Q: The target is an ApeI dehydratase-like domain-containing protein from Francisella: MNKHLKINNIQNIDDCCVLVSAQVLHECDFFKGHFQERAILPGIAQVDFVINLASQIFGINKLSFGNIPQVKFKKVILPNDDIEIKITNNNNTITFEISVNNQVASQGKIKYE

The starting binder is an antibody Fv: VH: QVQLQESGPGLVKPSETLSLTCTVSGFSLRGPGNHWVRQAPGKGLEWLGVIISPDLSLYNTPFTSRLTISVDTSKNQFSLKLSSVTAADTAVYYCARERHAAFAHWGQGTLVTVSS VL: EIVLTQSPDFQSVTPKEKVTITCRASQSVSTLLHWYQQKPDQSPKLLIKHASTLLSGIPSRFSGSGSGTDFTLTINSLEAEDAATYYCQQSRIYPLTFGQGTKLEIK

This is the structural model for those sequences.
């Protein structure tokens, strides 16, 4: 986590919902295999960030995330972008929304057991 | 059943590192954050920081350069190290466990005096 | 950082009277505001979480209200055992912060 995101703050919206403010580090392993001037944060990396944060914050076992996530990607995320990750944990389902510059870049849900 | 107990030296010399351990029973260290709070004699409560997971901790602004909070899940313990202490760091130190964003469980506190 | 300002700092109170302590936040904390009681030489004790939810085992004379920036702790008929220092604390945004405290004494 620390080698991919710099966590700047966490806001507690309620018992089930947090807003994480972070910066995507250009040293992030998910940019491997890309030219630096054209690197884009892959969708699988965005899902990985959500799973890891949900596990840390809500105490969910990462092995419980065996389901295929349902994700919509709207805007690319670049190295060094400041992002906000809204994560809601309800009914064994993680709902998330990642924003860049107050615009939604991706959103989706991931069921866990 | 939930219990937290602070332990560590009660006397620390100026410029040295204050080290405390909180031993926890009756719950898992996974999940909700584990906090340190202090209270200087005759003063109010001051939040120091939280460790949410081994890789995720947050510290109060004045302490970001001197404070490290760590966790050892195999021993059911989390720890505080505060470097370069002065007399201003003399306080009762509490560990606390949050539940639903409030500190429902507190240790009994341990006085640490910074003196030559 | 969210500053919590309590009022009053100190109050000397007659038993059976109603006591009101206020906590004002420098910006909205929604309902993520909690109240603690601390007696001399003891750890703080959580009384009320989320502005108004009374903890199990806390006497019903204690109540809390408010949301956003203005919050109130009420002791409806003060008992001698309620002499203590009271703190509000917000958990909306890190760093977590406490009010400066309100000390209640019995006349």
């Amino acid at each position: 986590m620390n080698k991919h995101l710099k966590i700047n703050n966490i806001q507690n919206i309620d018992d089930c919902c947090v807003l994480v403010s972070a910066q995507v580090l250009h040293e992030c392993d998910f940019f491997k295999g890309h030219f630096q001037e054209r690197a884009i944060l892959p969708g699988i990396a965005q899902v990985d960030f959500v799973i890891n944060l949900a596990s840390q914050i809500f105490g969910i076992n990462k092995l419980s995330f065996g389901n295929i996530p349902q994700v919509k990607f709207k805007k690319v995320i670049l190295p060094n972008d400041d992002i906000e990750i809204k994560i809601t944990n309800n009914n064994n389902t993680i709902t998330f929304e990642i924003s860049v510059n107050n615009q939604v870049a991706s959103q989706g849900k991931i069921k866990y057991e | 059943q939930v219990q937290l107990q602070e332990s560590g030296p009660g006397l620390v010399k100026p410029s040295e590192t204050l080290s405390l351990t909180c031993t926890v029973s009756g719950f898992s260290l996974r999940g909700p954050g584990n906090h340190w709070v202090r209270q200087a004699p005759g003063k109010g409560l001051e939040w120091l920081g939280v460790i949410i997971s081994p890789d995720l901790s947050l510290y109060n602004t004045p302490f970001t350069s001197r404070l490290t909070i760590s966790v050892d899940t195999s021993k059911n313990q989390f720890s505080l190290k505060l470097s370069s202490v002065t007399a201003a760091d003399t306080a009762v130190y509490y560990c606390a466990r949050e539940r639903h964003a409030a500190f429902a469980h507190w240790g009994q506190g341990t006085l640490v005096t910074v003196s030559s | 950082e969210i500053v919590l300002t309590q009022s009053p700092d100190f109050q000397s109170v007659t038993p059976k009277e109603k006591v009101t302590i206020t906590c004002r936040a420098s910006q909205s904390v929604s309902t993520l505001l909690h109240w603690y009681q601390q007696k001399p030489d003891q750890s703080p004790k959580l009384l009320i979480k989320h502005a108004s939810t009374l903890l199990s085992g806390i006497p019903s004379r204690f109540s809390g209200s408010g949301s956003g920036t203005d919050f109130t702790l009420t002791i409806n008929s003060l008992e001698a055992e309620d002499a203590a220092t009271y703190y509000c604390q917000q958990s909306r945004i890190y760093p977590l912060t406490f009010g400066q405290g309100t000390k209640l004494e019995i006349k």

Where do they meet?

A: Mainly along a target strand running through I7 to N12, and at Q56 on a target helix. Light CDR-L3 lies along the strand, with light L32 against N12, while heavy CDR-H2 covers I7, I10 and Q56. Binder residues are marked heavy or light, unmarked residues are the target's, and numbering is sequential along each chain. All structures and binding effects here are computed and would need confirming by experiment.

Q: How does light S91L + light R92L compare with the start?

A: Predicted affinity is lower. Both original CDR-L3 residues hydrogen-bond to N12 through their backbones. The edited design cannot be placed reliably on the target, so its contacts offer no explanation and neither edit can be singled out. The start remains the incumbent, the design on which further edits are made.

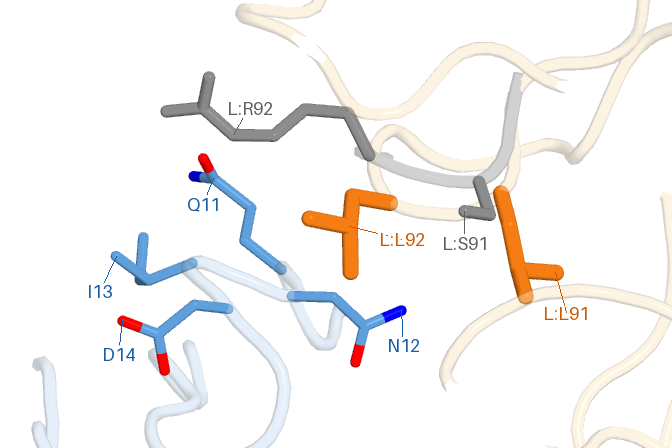
Light S91L + light R92L, overlaid on the earlier pose near Q11, N12, I13 and D14, with old side chains gray, new ones orange and target residues blue. Here and below, any dashes link polar atoms that lie close in one sampled model; the description keeps to bonds found in a majority of the models.

Q: What about heavy L56G + light L32Y?

A: The modelled interface deteriorates. Heavy L56 originally rests against I7 and Q56, and light L32 against N12. Glycine removes a hydrophobic side chain and tyrosine adds bulk, but the resulting pose is too uncertain to show which matters. Neither edit is kept.

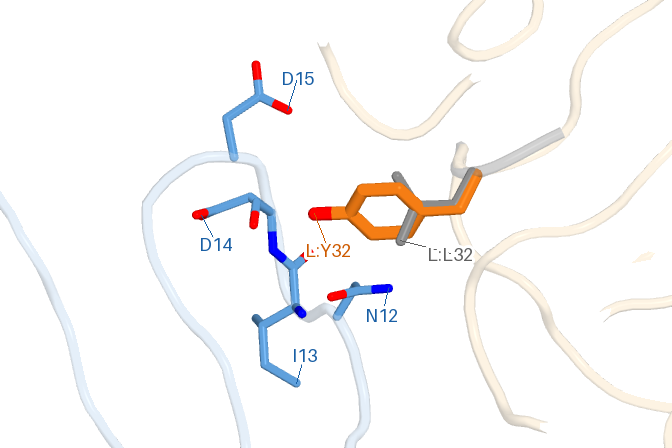
Light L32Y, overlaid on the earlier pose beside N12, I13, D14 and D15.

Q: And heavy P32R, in CDR-H1?

A: Predicted affinity is higher. Proline makes no lasting contact with the target, whereas arginine hydrogen-bonds to N12. Its length and polar tip probably let the heavy chain reach a residue that the light chain already holds. This design becomes the incumbent.

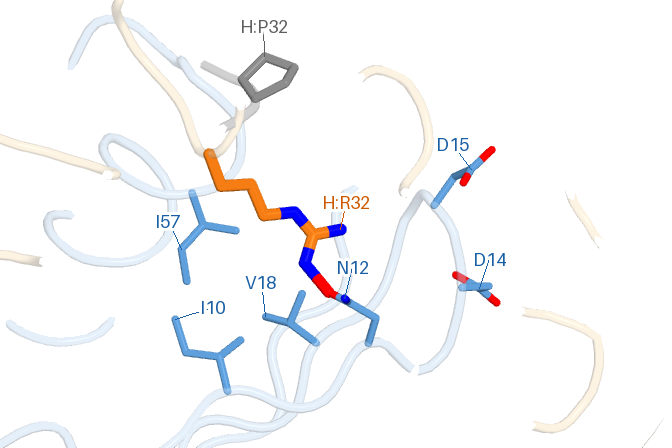
Heavy P32R among I10, N12, D14, D15, V18 and I57.

Q: What does light I93N do?

A: It leaves predicted affinity about level. In CDR-L3, isoleucine's packing against Q11 gives way to a hydrogen bond with the same residue, while light Y94 loses its backbone bond to N9. Gain and loss may cancel, and isoleucine stays.

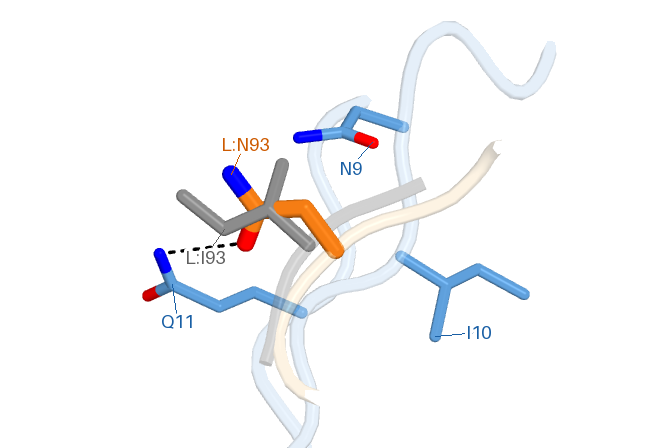
Light I93N beside N9, I10 and Q11.

Q: How does light R92Q fare?

A: The modelled interface is about as good as before. The bond to N12 runs between backbones, so glutamine preserves it, and heavy R32 gains a main-chain bond with I57. The positive charge at light position 92 appears dispensable, but the incumbent is unchanged.

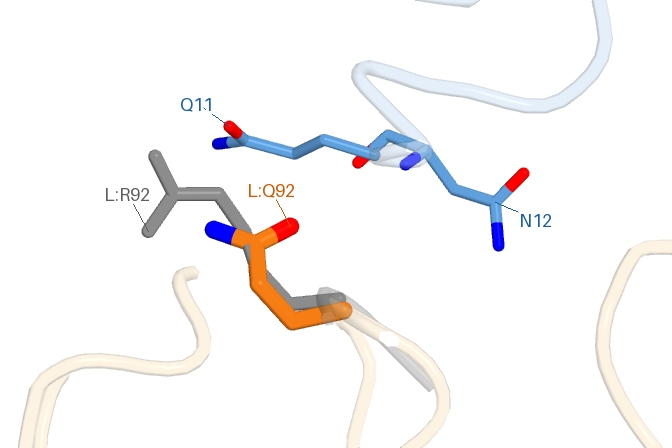
Light R92Q next to Q11 and N12.

Q: And light S30G, in CDR-L1?

A: Predicted affinity hardly moves. Neither serine nor glycine consistently touches the target. A hydrogen bond appears between light R92 and Q11 without evident benefit, and the edit is dropped.

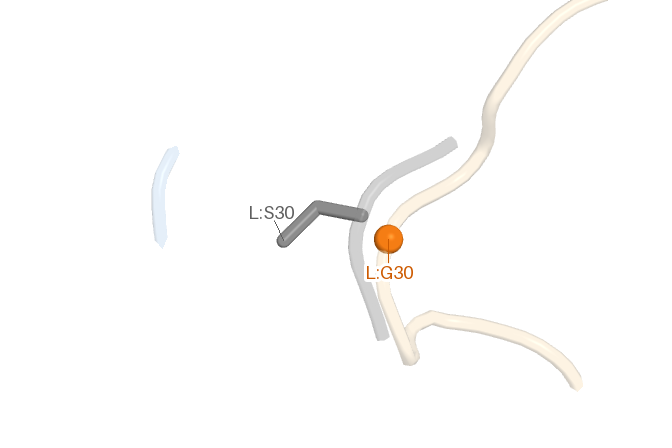
Light S30G, with no target residue near enough to draw.

Q: What happens with heavy D55K?

A: This design has lower predicted affinity. The CDR-H2 aspartate sits against N2, while lysine finds no stable partner, and nearby heavy S53 loses its hydrogen bond to Q56. A longer, oppositely charged side chain may unsettle the loop's fit against the helix. Aspartate is retained.

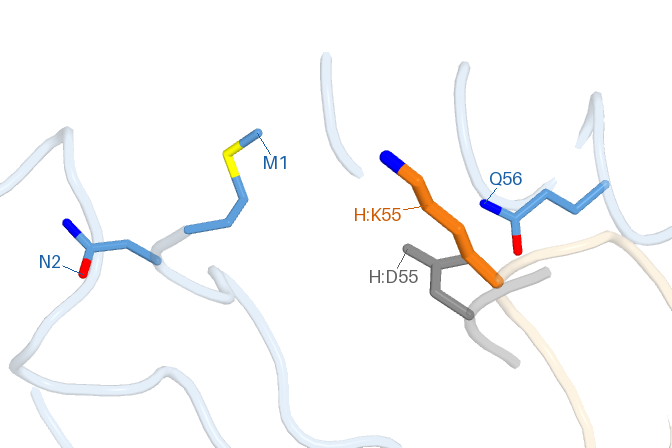
Heavy D55K with M1, N2 and Q56.

Q: What comes of heavy A101L + light R92Y?

A: The modelled interface improves greatly. In CDR-H3, heavy A101 only grazes D15, whereas leucine nestles against N12, D14 and D15. Light Y92 keeps the backbone bond with N12 and adds both packing and a hydrogen bond to Q11. Heavy R32 also gains a main-chain bond with I57.

Even polar residues offer surfaces to pack against, and fuller coverage plausibly explains the gain, though this design cannot divide the credit. Both edits enter the incumbent.

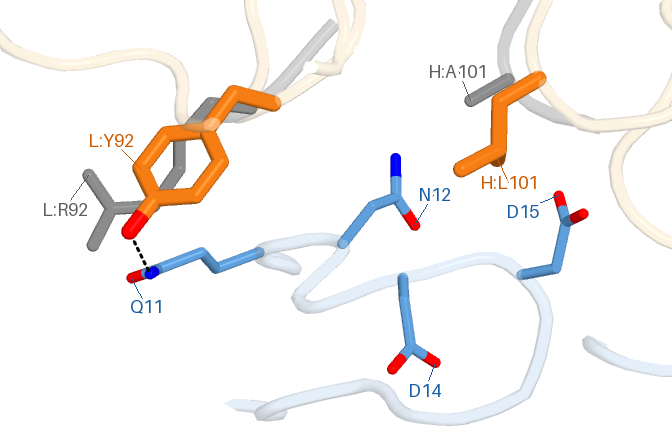
Heavy A101L + light R92Y around Q11, N12, D14 and D15.

Q: How about light H50N + light S91L?

A: There is little change in predicted affinity. Neither histidine nor asparagine at light position 50, in CDR-L2, holds a target contact here. Light L91 keeps serine's backbone bond to N12, which needs no hydroxyl, and heavy L56 picks up contact with Q56. Leucine can therefore be accommodated at light position 91 in this setting, but neither edit is carried forward.

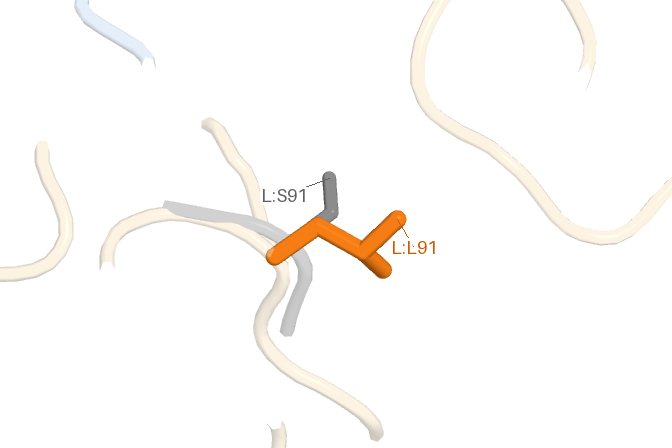
Light S91L, with no target residue within drawing range.

Q: And heavy R32V + light L32A?

A: With this pair, the modelled interface deteriorates. Heavy R32 hydrogen-bonds to N12 and the D15 backbone, and meets I57 through packing and a main-chain bond. Valine keeps none of this. Alanine gives up light L32's contact with N12, and heavy I52 comes away from Q56 and I57, although heavy L56 gains Q56. Losing arginine's bridge from strand to helix is a plausible cause, but the edits are not separated here. The incumbent stands.

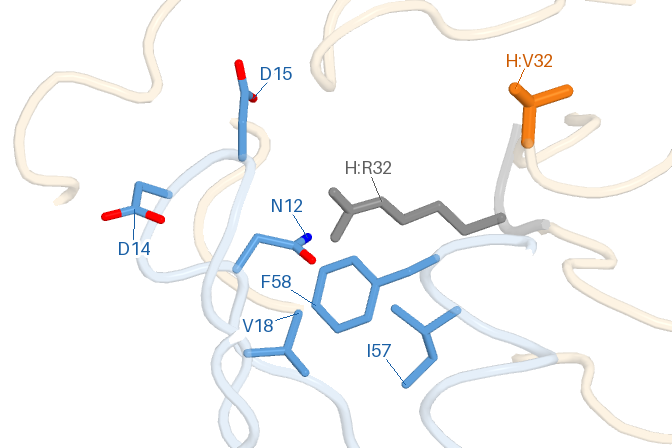
Heavy R32V amid N12, D14, D15, V18, I57 and F58 of the target.

Q: What does light L32G do alone?

A: Predicted affinity stays roughly the same. Leucine's contact with N12 disappears, but light Y94 now hydrogen-bonds to N12, light Y92 leans on I13 and heavy L56 meets Q56, perhaps compensating. Since this side chain can go entirely, heavy R32V looks the likelier cause of the previous decline. The incumbent keeps light L32.

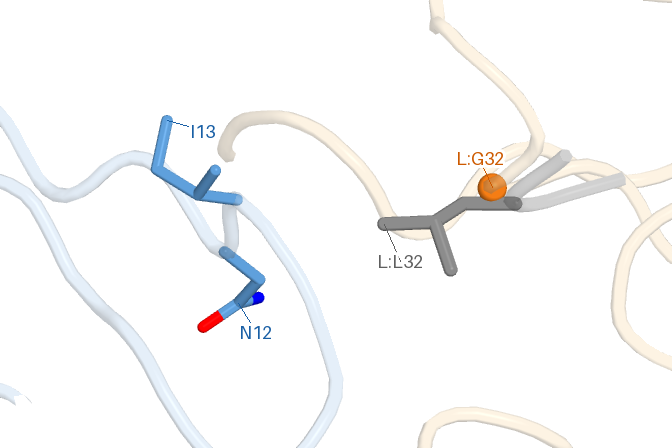
Light L32G beside N12 and I13.

Q: What about heavy L58F, in CDR-H2?

A: The modelled interface improves. Leucine touches I10, while phenylalanine spans N9 and I10, suggesting that its broad, flat ring covers the strand better. Elsewhere, heavy L56 gains contact with Q56 and light H50 hydrogen-bonds to D15, while heavy I52 leaves I57. This is the new incumbent.

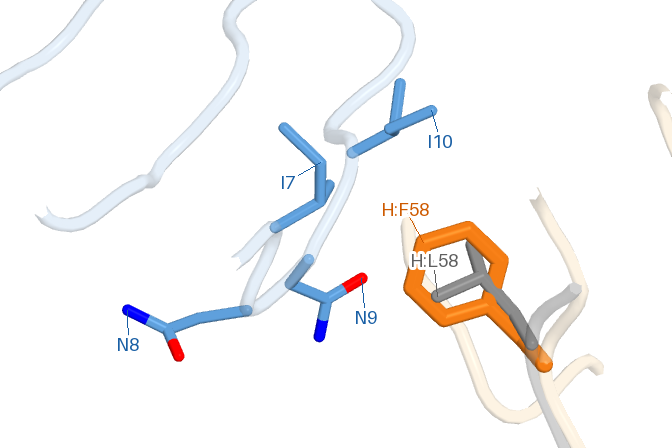
Heavy L58F along I7, N8, N9 and I10.

Q: How does heavy H100R + light Y92R compare?

A: Its predicted affinity is similar. In CDR-H3, histidine's hydrogen bond to D15 becomes an arginine salt bridge. Light R92 loses tyrosine's hydrogen bond to Q11 but keeps the packing and the main-chain bond with N12, adding a further bond to that residue's backbone. Heavy L101 loses touch with D14. These exchanges seem to balance, and the pair is not adopted.

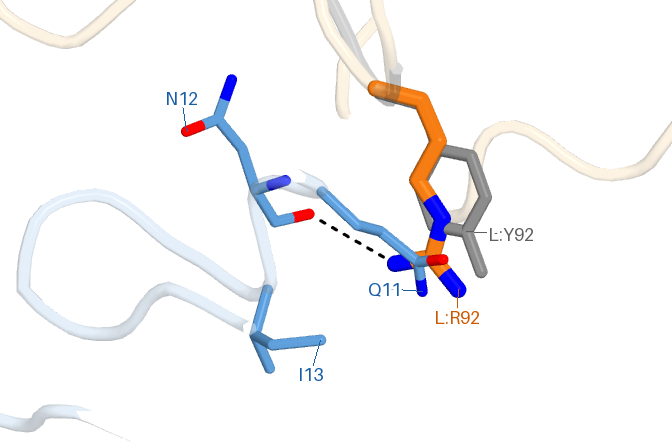
Light Y92R near Q11, N12 and I13.

Q: And heavy L101F?

A: Predicted affinity is much lower. Leucine fits against N12 and D14, whereas phenylalanine lies against N12 and D15. Heavy H100 loses its hydrogen bond to D15, and heavy R32 its main-chain bond with I57. The rigid ring is probably too bulky for this spot and displaces its neighbours. Leucine stays.

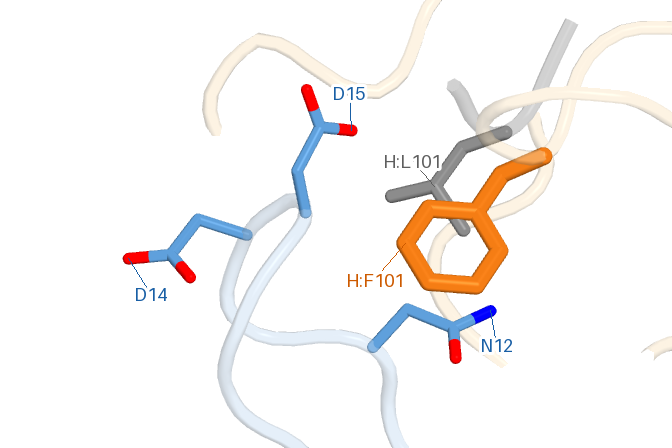
Heavy L101F with N12, D14 and D15.

Q: What is the effect of heavy H100Y?

A: The modelled interface holds about steady. Tyrosine still lies against D15 but lacks histidine's hydrogen bond, while heavy L101 gains contact with D15. That bond may be worth little, or the added packing may replace it. The incumbent is unchanged.

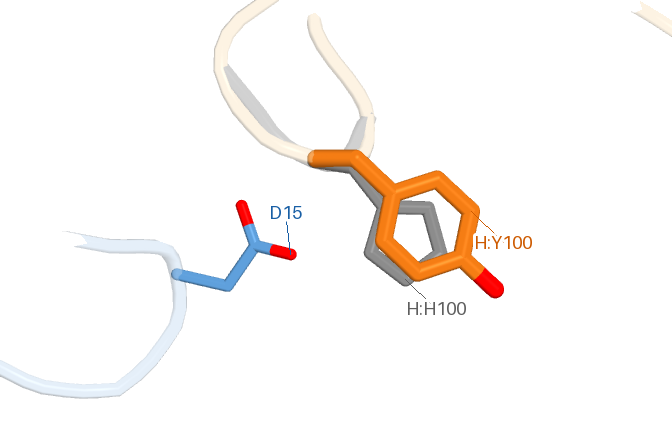
Heavy H100Y next to D15.

Q: And heavy H100R by itself?

A: Predicted affinity is essentially unchanged, so histidine remains. Arginine rests against D15, this time with neither a hydrogen bond nor a salt bridge, a reminder that opposite charges need not pair. Because this edit is neutral with or without light Y92R, that tyrosine seems to add little over arginine. This points indirectly to heavy A101L in the earlier large gain, although no design tests it alone.

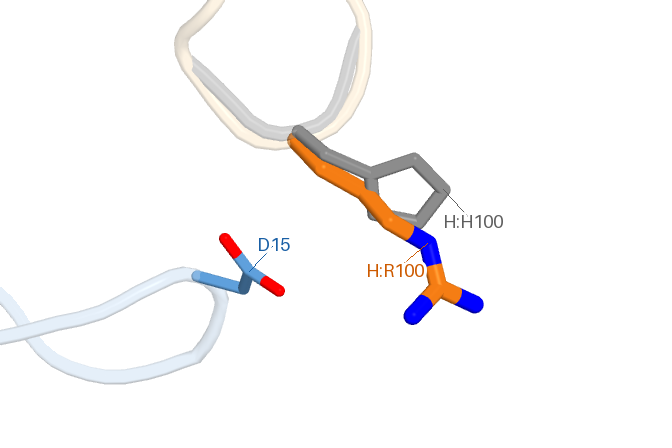
Heavy H100R beside D15.

Q: What about heavy R30H + light H50A?

A: The modelled interface neither improves nor deteriorates appreciably. Heavy R30, in CDR-H1, hydrogen-bonds to the backbone of I60 in a target loop, while histidine merely brushes G59. Alanine removes light H50's bond to D15, and heavy L101 gains packing there. The lost bonds may offer little advantage over bonding to water. Neither edit is kept.

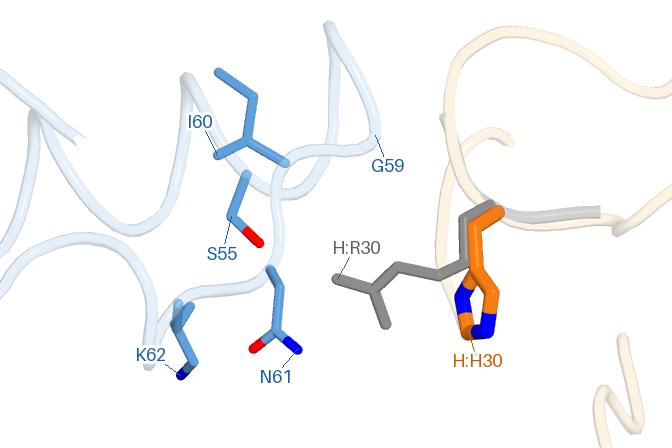
Heavy R30H near S55, G59, I60, N61 and K62.

Q: Which design ranks highest overall?

A: The one carrying heavy P32R + heavy L58F + heavy A101L + light R92Y. Its predicted affinity is far higher than the start's, and its interface is modelled with confidence.

Its sequence is: VH: QVQLQESGPGLVKPSETLSLTCTVSGFSLRGRGNHWVRQAPGKGLEWLGVIISPDLSFYNTPFTSRLTISVDTSKNQFSLKLSSVTAADTAVYYCARERHLAFAHWGQGTLVTVSS VL: EIVLTQSPDFQSVTPKEKVTITCRASQSVSTLLHWYQQKPDQSPKLLIKHASTLLSGIPSRFSGSGSGTDFTLTINSLEAEDAATYYCQQSYIYPLTFGQGTKLEIK

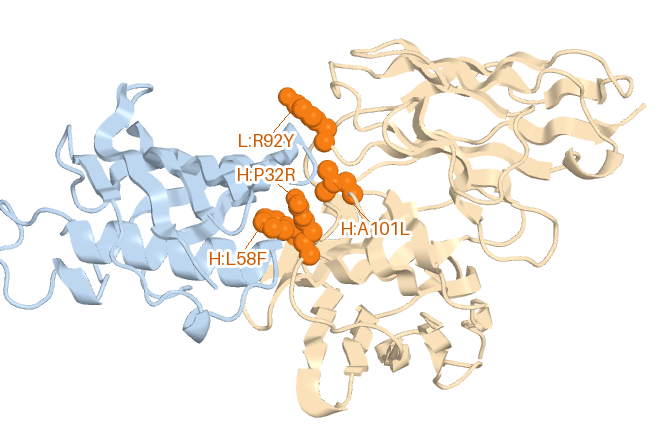
The whole final complex, with the target pale blue, the binder pale orange and side chains that differ from the start as orange spheres.

Q: What does this target want from a binder?

A: The predictions favor surrounding N12 while also holding the helix at Q56 and I57. Heavy position 32 suits arginine, a long hydrogen-bond donor that links the two regions. Heavy position 58 suits an aromatic ring over N9 and I10, while heavy position 101 appears to need a medium-sized aliphatic side chain, leucine, against N12 and D14.

Light CDR-L3 holds N9 and N12 through backbone bonds and accepts several side chains, with light Y92 and light I93 covering Q11. Heavy I52, heavy S53, heavy D55 and heavy L56 gather around Q56 with a mix of packing and hydrogen bonds. There is latitude at heavy positions 30 and 100 and light positions 30 and 50, so a hydrogen bond gained or lost is not enough to judge an edit.

The predictions argue against phenylalanine at heavy position 101, lysine at heavy position 55 and, probably, shortening heavy R32. They also disfavor light S91L + light R92L and heavy L56G + light L32Y, though only as pairs.